Target, shikimate kinase: MPRSKTPCAAGDRPIVLIGPMAVGKSAIGQQLAQQLDAPFVDTDAVIVEGHGSIADIFASRGERAFREIEARTVARIIEAAAGTPTVVSLGGGSVLDSGTQQLLDRCTVVYLECDADTVAARIAKNSGRPLLAGDGIRRWKALFATRKPVYERLADIVLDVRQGTVPQLGLKLEAALCDFAAGKSPGSTTREINKTATTAANGSAAAKQEVEK

Starting minibinder, 93 residues: NEEDEEEQGEASMSESDAFDLFRELRRKPDEEGVDFQAEIVERVEKNGNTYDILQKNDWAFVLKTGKNFALLDAFEGEDSLKEAKEMLEELTQ

Folding the sequences together gives this model.
């Protein structure tokens, strides 16, 4: 009973993962790409391959140059991925570039949603010290508060990543992509999908209205 | 039998995200619009790894760069660079 459609989760648009640090963009992206038999691209890895370490870029040229390189790299990746379900992970600040935001209109955008306490715990596991303890967590929350409205506005799908293994989250995301494709019609919006699919078992946090400052 | 996959439930912090954090930790109110640039004040290579100390104002970050990027620690204050160098010496002995 095959139809004219490809597997519903592996459509003809790039699948772009956005969200703050430590929410599993690369791990979940790699898992999803494997499930879909599709390529995976990490934008930081492409930048490093082409330009050297990001530390060197900041040291020799500064943040403004890095953001220009990042935006151009994202544009090239999305252009090369056009018409394919390539899975792409973006750095947390990449979404602030207005050119990048426009390119995301051509993609299926997945926001990997988490909270400050869960992110802080994950960061502590990755370092020898609790970098976000005390003032660090406050500063991270301030950074996240400025970016959360942008992530929410750009997202087609919100995936709560506070619980579950990477394989479980990959399966949940694949199912959400199928639901998105099945419900997609002319004029569809991000809000309908966010309200129904991603937060039922995990609480309704993902369909949040208010973004704090 | 590989148990490699289950330890990756959460991704490590990416390098670009670590630099967003670095900028935010040391951001000052009067630096809006000023281009952020950090200095690599020490670089040591050992056993195929590159370790860097980055400094800006009163902060010092100890990084492992390359394929297995990691933000190893951050120090604040007058002794931040001294503490970062002591950590780097221990890591690279």
């Amino acid at each position: 009973m095959p139809r004219s459609k490809t597997p519903c989760a592996a459509g003809d648009r790039p699948i772009v993962l956005i969200g703050p640090m430590a929410v599993g963009k690369s791990a979940i992206g790699q898992q999803l790409a494997q499930q879909l038999d599709a390529p995976f691209v990490d934008t930081d890895a492409v930048i490093v391959e082409g330009h050297g370490s990001i530390a060197d870029i900041f040291a020799s040229r500064g943040e403004r140059a890095f953001r220009e390189i990042e935006a151009r790299t994202v544009a090239r990746i999305i252009e090369a991925a056009a018409g394919t379900p390539t899975v792409v992970s973006l750095g947390g600040g990449s979404v602030l570039d207005s050119g990048t935001q426009q390119l995301l209109d051509r993609c299926t955008v997945v926001y990997l949603e988490c909270d400050a306490d869960t992110v802080a715990a994950r960061i502590a596991k990755n370092s020898g010290r609790p970098l976000l303890a005390g003032d660090g967590i406050r500063r991270w929350k301030a950074l996240f508060a400025t970016r959360k409205p942008v992530y929410e506005r750009l997202a087609d799908i919100v995936l709560d990543v506070r619980q579950g293994t990477v394989p479980q989250l990959g399966l949940k995301l694949e199912a959400a992509l199928c639901d998105f494709a099945a419900g997609k019609s002319p004029g569809s919006t991000t809000r309908e999908i966010n309200k129904t699919a991603t937060t039922a078992a995990n609480g309704s946090a993902a369909a949040k209205q208010e973004v704090e400052k | 039998n590989e148990e490699d996959e289950e330890e990756q439930g959460e991704a490590s912090m990416s390098e670009s995200d670590a630099f967003d954090l670095f900028r935010e930790l040391r951001r000052k109110p009067d630096e809006e619009g000023v281009d952020f640039q950090a200095e690599i004040v020490e670089r040591v290579e050992k056993n195929g790894n590159t370790y860097d100390i980055l400094q800006k104002n009163d902060w010092a970050f100890v990084l492992k760069t390359g394929k297995n990027f990691a933000l190893l620690d951050a120090f604040e204050g007058e002794d931040s660079l001294k503490e970062a160098k002591e950590m780097l010496e221990e890591l690279t002995q």

The binder's second helix lay across a site combining charged target residues (K25, D44, E63, R67, R147) with nonpolar ones (M21, I54, F58, F66, L132). A binder loop around positions 35–40 ran along target residues 55–64, and the binder's strands added contacts nearby. All structures and binding effects here were computed from models, not measured. Each swap was made on the best design so far, called the reference, and compared with it.

## Step 1: L25E

Binder L25, in the loop after helix 2, rested against target G136 and R139. Under L25E, predicted affinity fell steeply. The glutamate still touched R139 but formed no salt bridge and lost G136, suggesting that a nonpolar side chain suited this spot better.

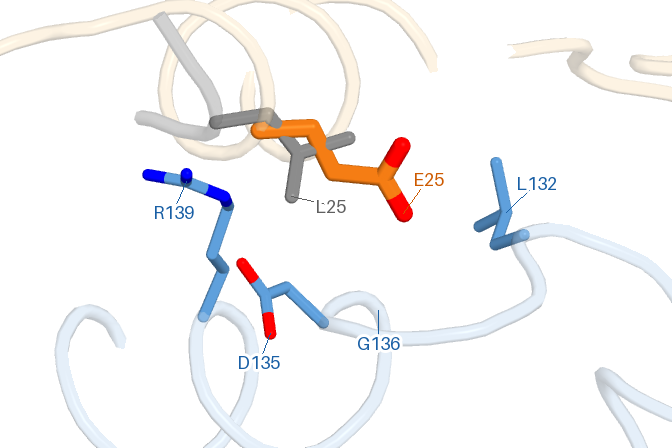
L25E near target L132, G136 and R139, with the old side chain gray, the new one orange and target residues blue. Throughout, dashed lines are the polar contacts of just the one model drawn; the text goes by what most predictions agree on, which may be fewer bonds.

## Step 2: E15L

Binder E15, in helix 2, touched target I54 and hydrogen-bonded to the backbone of I54 and A55. The short version for E15L: much worse predicted binding. Leucine contacted target D44, I47, I54 and F66, but that packing apparently could not replace the carboxylate's hydrogen bonds.

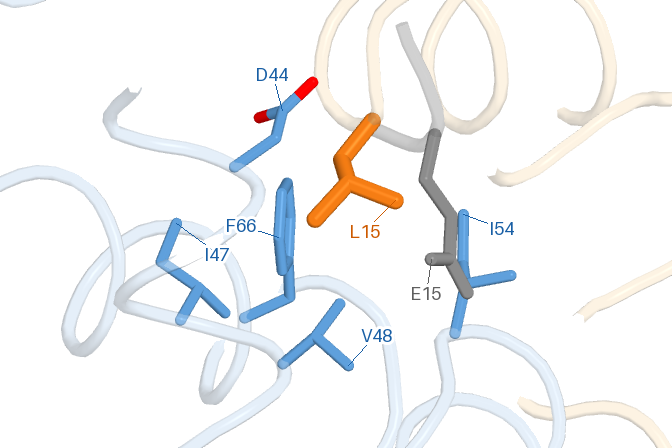
E15L among target D44, I47, I54 and F66, with the old binder laid onto the new pose.

## Step 3: A11Q

Binder loop residue A11 only grazed target A22. In the modelled complex, A11Q was roughly affinity-neutral and was not kept. Glutamine found no lasting partner on the target, which probably explained the indifference.

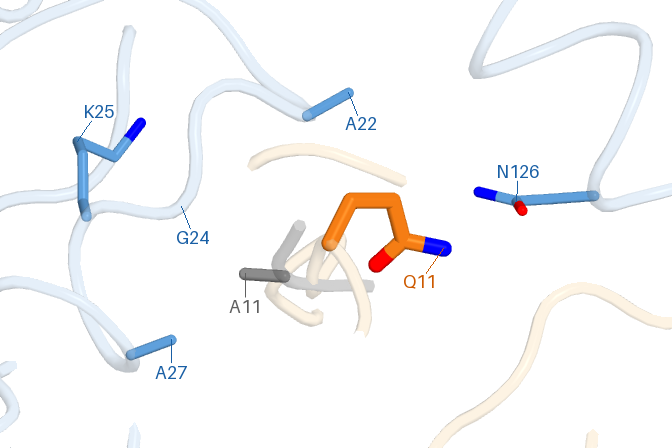
A11Q near target A22, K25 and N126.

## Step 4: E24Q

Binder E24, in helix 2, lay against target L143 and hydrogen-bonded through its backbone to target R139. The E24Q form was predicted to perform on a par with the reference, which stayed unchanged. Glutamine kept the L143 contact without the hydrogen bond, so neither that bond nor the charge seemed essential.

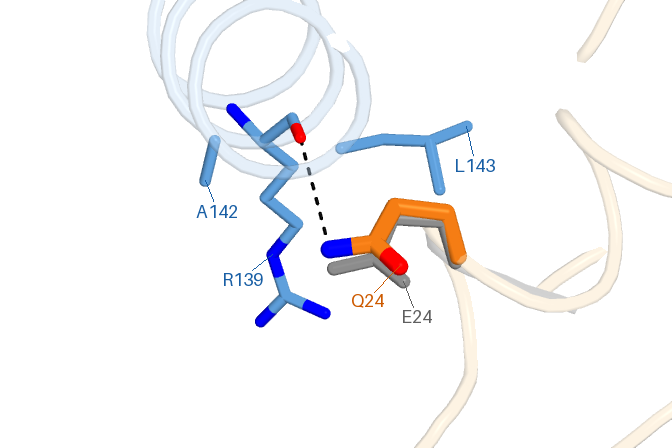
E24Q beside target R139, A142 and L143.

## Step 5: S16Y

Binder S16, in helix 2, hydrogen-bonded to target D44 through both side chain and backbone, and touched target F66. The S16Y change badly hurt predicted binding. The variant could not be placed reliably; the ring was probably too large for the space serine occupied.

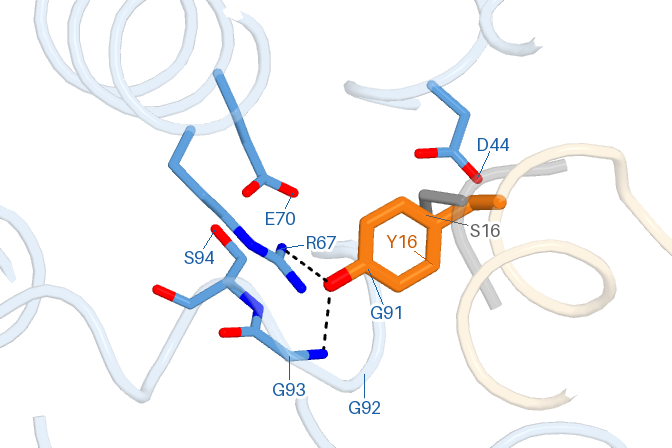
S16Y among target D44, R67, E70 and G91–S94.

## Step 6: D20P

Binder D20, in helix 2 near target E63, formed salt bridges with target R67 and R147 and hydrogen-bonded to the backbone of G93. D20P registered as a large predicted regression. No dependable pose emerged, but proline removes the charge and tends to break helices, and either could have contributed.

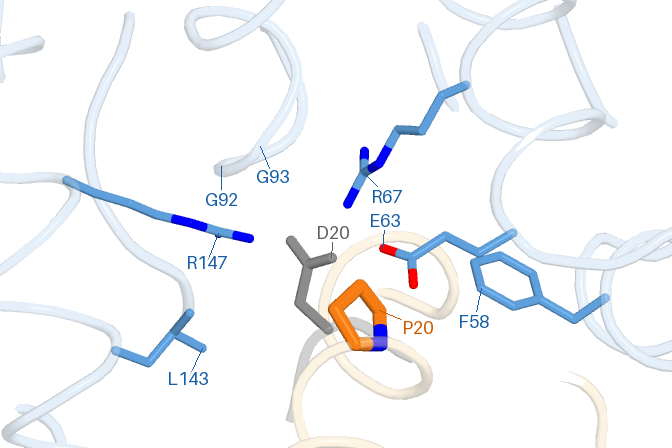
D20P near target E63, R67, G93 and R147.

## Step 7: D20E

The same arginine-bridging aspartate was next swapped for glutamate. Under D20E, computed affinity hardly moved, and D20 stayed. Both salt bridges survived while the bond to target G93 disappeared, suggesting that negative charge mattered more than exact length.

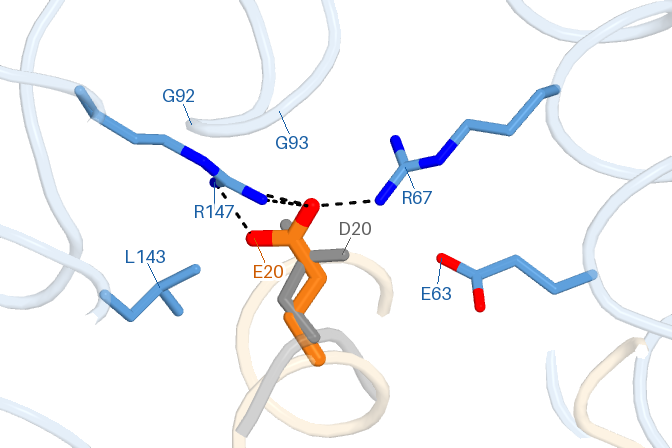
D20E near target E63, R67, G93 and R147.

## Step 8: E24P

Proline replaced binder E24, the helix residue touching target R139 and L143. In short, E24P was expected to bind far worse. The models gave no trustworthy arrangement. Since glutamine had been tolerated, backbone distortion was a more plausible cause than lost charge.

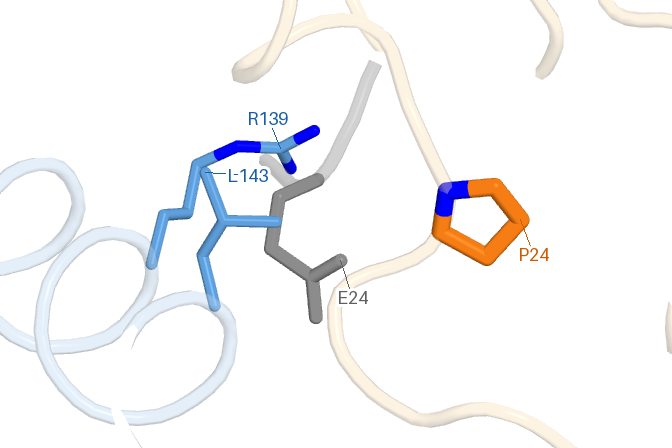
E24P beside target R139 and L143.

## Step 9: F36Y

Binder loop residue F36 leaned on target F58 and E63 and shared a backbone hydrogen bond with E63. In the modelled complex, F36Y was an affinity-enhancing change, and it became the reference. Tyrosine kept those contacts, while binder A38 gained packing and a backbone hydrogen bond with target F58. The hydroxyl had no evident target partner, so the benefit may have come from a better-seated loop.

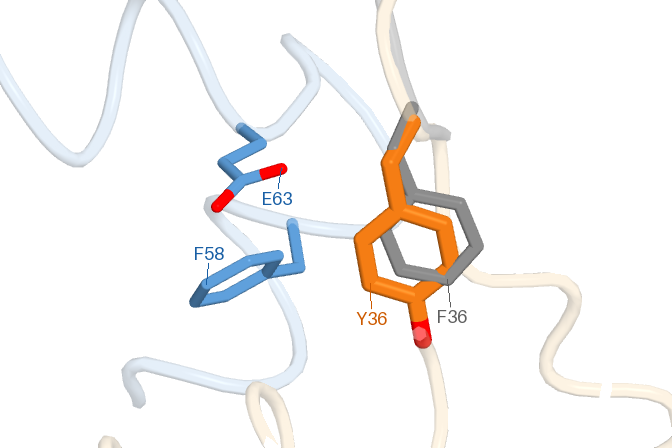
F36Y beside target F58 and E63.

## Step 10: R23W

Binder R23, in helix 2, formed a salt bridge with target E63 but also sat near the positive target residues R67 and R147. The R23W form was predicted to perform far worse than the reference. Tryptophan touched target F58 and hydrogen-bonded to E63, while binder Y36 lost both partners. The ring probably competed with Y36, besides giving up the salt bridge.

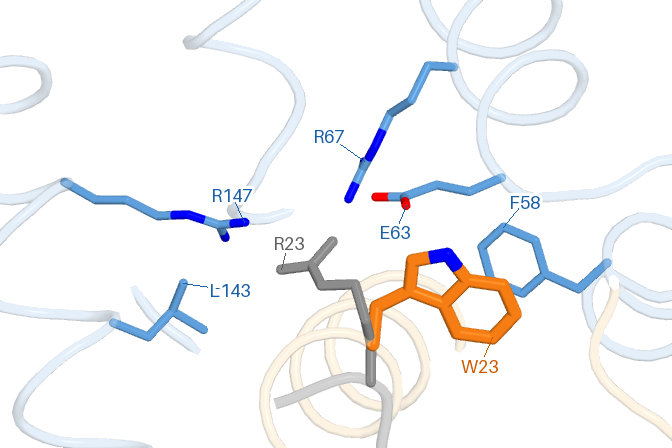
R23W among target F58, E63, R67 and R147.

## Step 11: R23Y

Binder R23, the partner of target E63, was then swapped for tyrosine. The R23Y change sharply hurt modelled binding. The ring settled against target F58 and E63 without a salt bridge, and binder Y36 lost its packing there, again suggesting two aromatics competing for one surface.

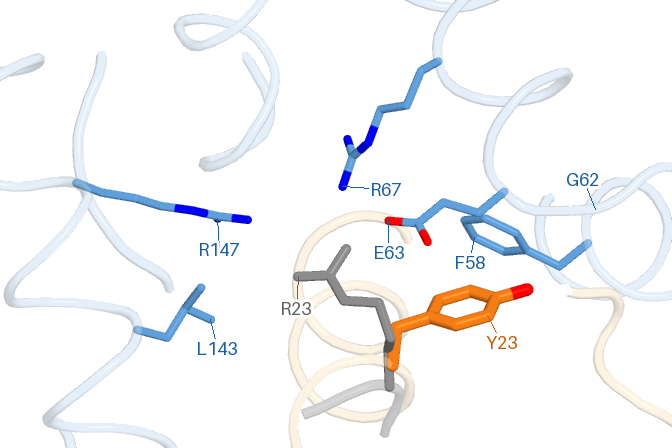
R23Y among target F58, E63, R67 and R147.

## Step 12: E24Y

Tyrosine replaced binder E24, the neighbour of target R139 and L143. The prediction for E24Y was a large regression from the reference. With no reliable pose, contacts could not explain it, though the position may have lacked room for a rigid ring.

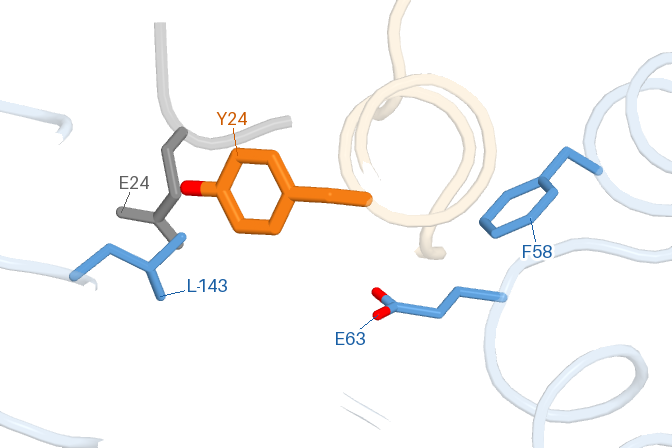
E24Y laid onto the earlier design's pose, near target F58, E63 and L143.

## Step 13: E15L

This swap was repeated with Y36 present, where binder E15 still hydrogen-bonded to the backbone of target I54 and A55. Under E15L, expected affinity again dropped a long way. Leucine reached target I47, I54 and F66, but the binder shifted, and its S14 and S16 each lost a hydrogen bond to target D44. The glutamate seemed to help anchor this end of the helix.

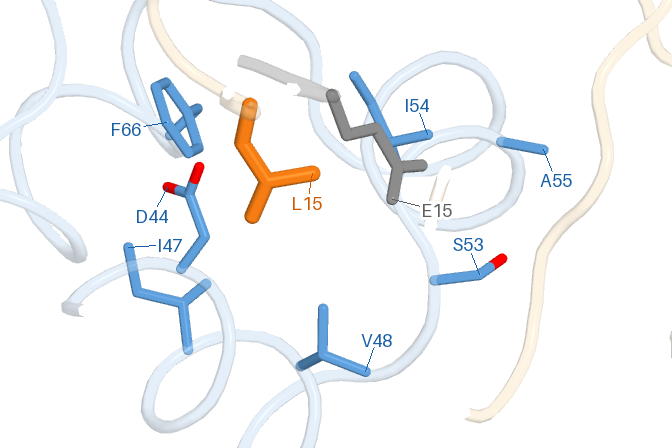
E15L among target D44, I47, I54, A55 and F66.

## Step 14: E7F

Binder E7, in helix 1, made only glancing contact with target G164, T165 and V166. The short version for E7F: binding was predicted to be much weaker. Phenylalanine engaged target R122, V166 and L169, and the binder moved, separating its S16 from target F66. The new peripheral contact may have pulled helix 2 out of position.

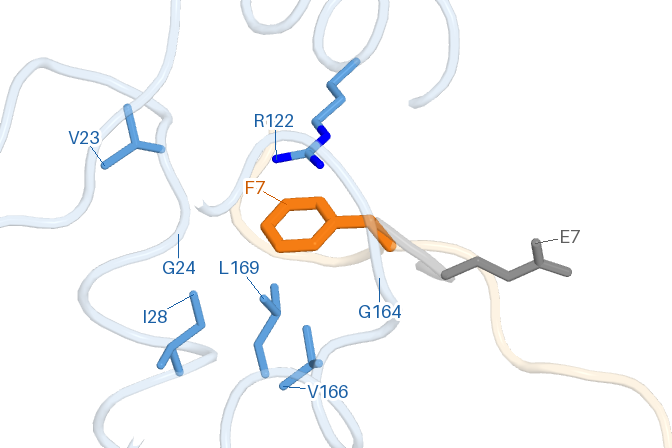
E7F near target R122, G164, V166 and L169.

## Step 15: R23K

Lysine replaced binder R23, which paired with target E63 close to target R67 and R147. For the modelled complex, R23K was affinity-enhancing, and it was carried forward. Lysine kept the salt bridge without approaching the two arginines, probably easing repulsion. Contacts also changed elsewhere: binder W59 and T65 reached target L131 and A55, while binder E24 and L25 lost contacts.

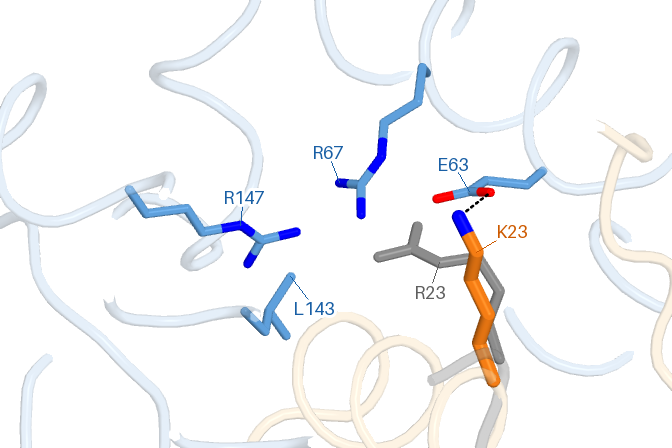
R23K among target E63, R67, L143 and R147.

## Step 16: A11W

Binder A11 now rested on target N126. The A11W form was predicted to perform far below the reference. Tryptophan lodged against target V23, G24, R122 and V166, the pose shifted, and binder D35 lost its hydrogen bond to target E63. As with E7F, a peripheral ring seemed to gain contacts at the expense of the main interface.

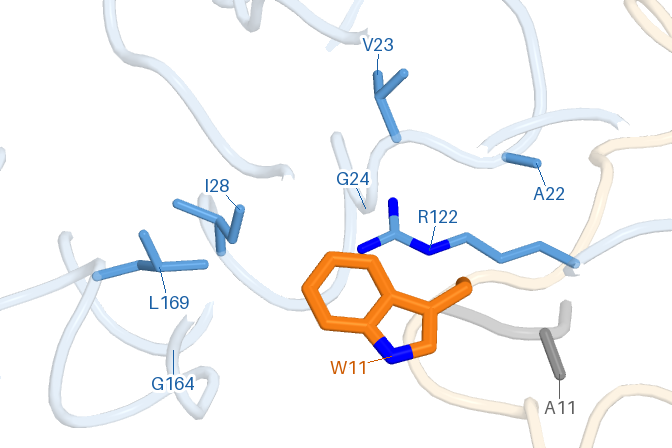
A11W near target V23, G24 and R122.

## The resulting design

The best design combined F36Y and R23K and was predicted to bind far better than the start.

Final sequence: NEEDEEEQGEASMSESDAFDLFKELRRKPDEEGVDYQAEIVERVEKNGNTYDILQKNDWAFVLKTGKNFALLDAFEGEDSLKEAKEMLEELTQ

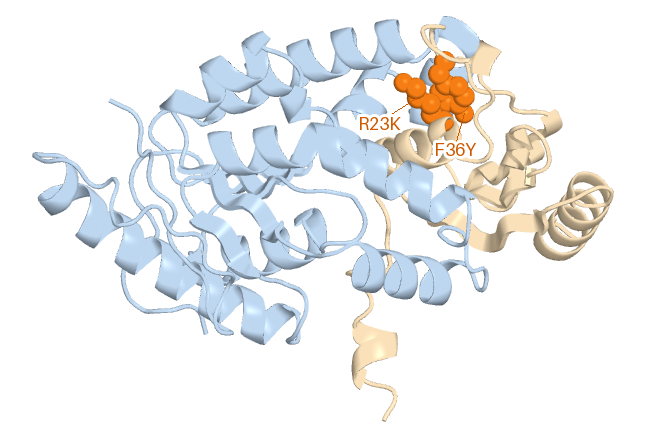
The final complex, with the target pale blue, the binder pale orange and binder K23 and Y36 as orange spheres.

## What the target wanted

The predictions favored a polar helix 2 at the centre of the interface. Binder position 15 suited a glutamate bonding to the backbone of target I54 and A55, position 16 a small serine facing target D44, and position 20 either acid, pairing with target R67 and R147. Binder D17, F19 and L21 also contacted the target but were never varied.

At binder position 23, lysine did best, reaching target E63 while avoiding the arginines. Tyrosine was preferred at binder position 36, against target F58. Binder position 24 accepted glutamate or glutamine, and 25 preferred leucine to glutamate in the starting design.

The predictions disfavored proline at binder positions 20 and 24, aromatic rings at 16, 23 and 24, trading E15's hydrogen bonds for nonpolar packing, and bulky rings at 7 or 11 that shifted the binder.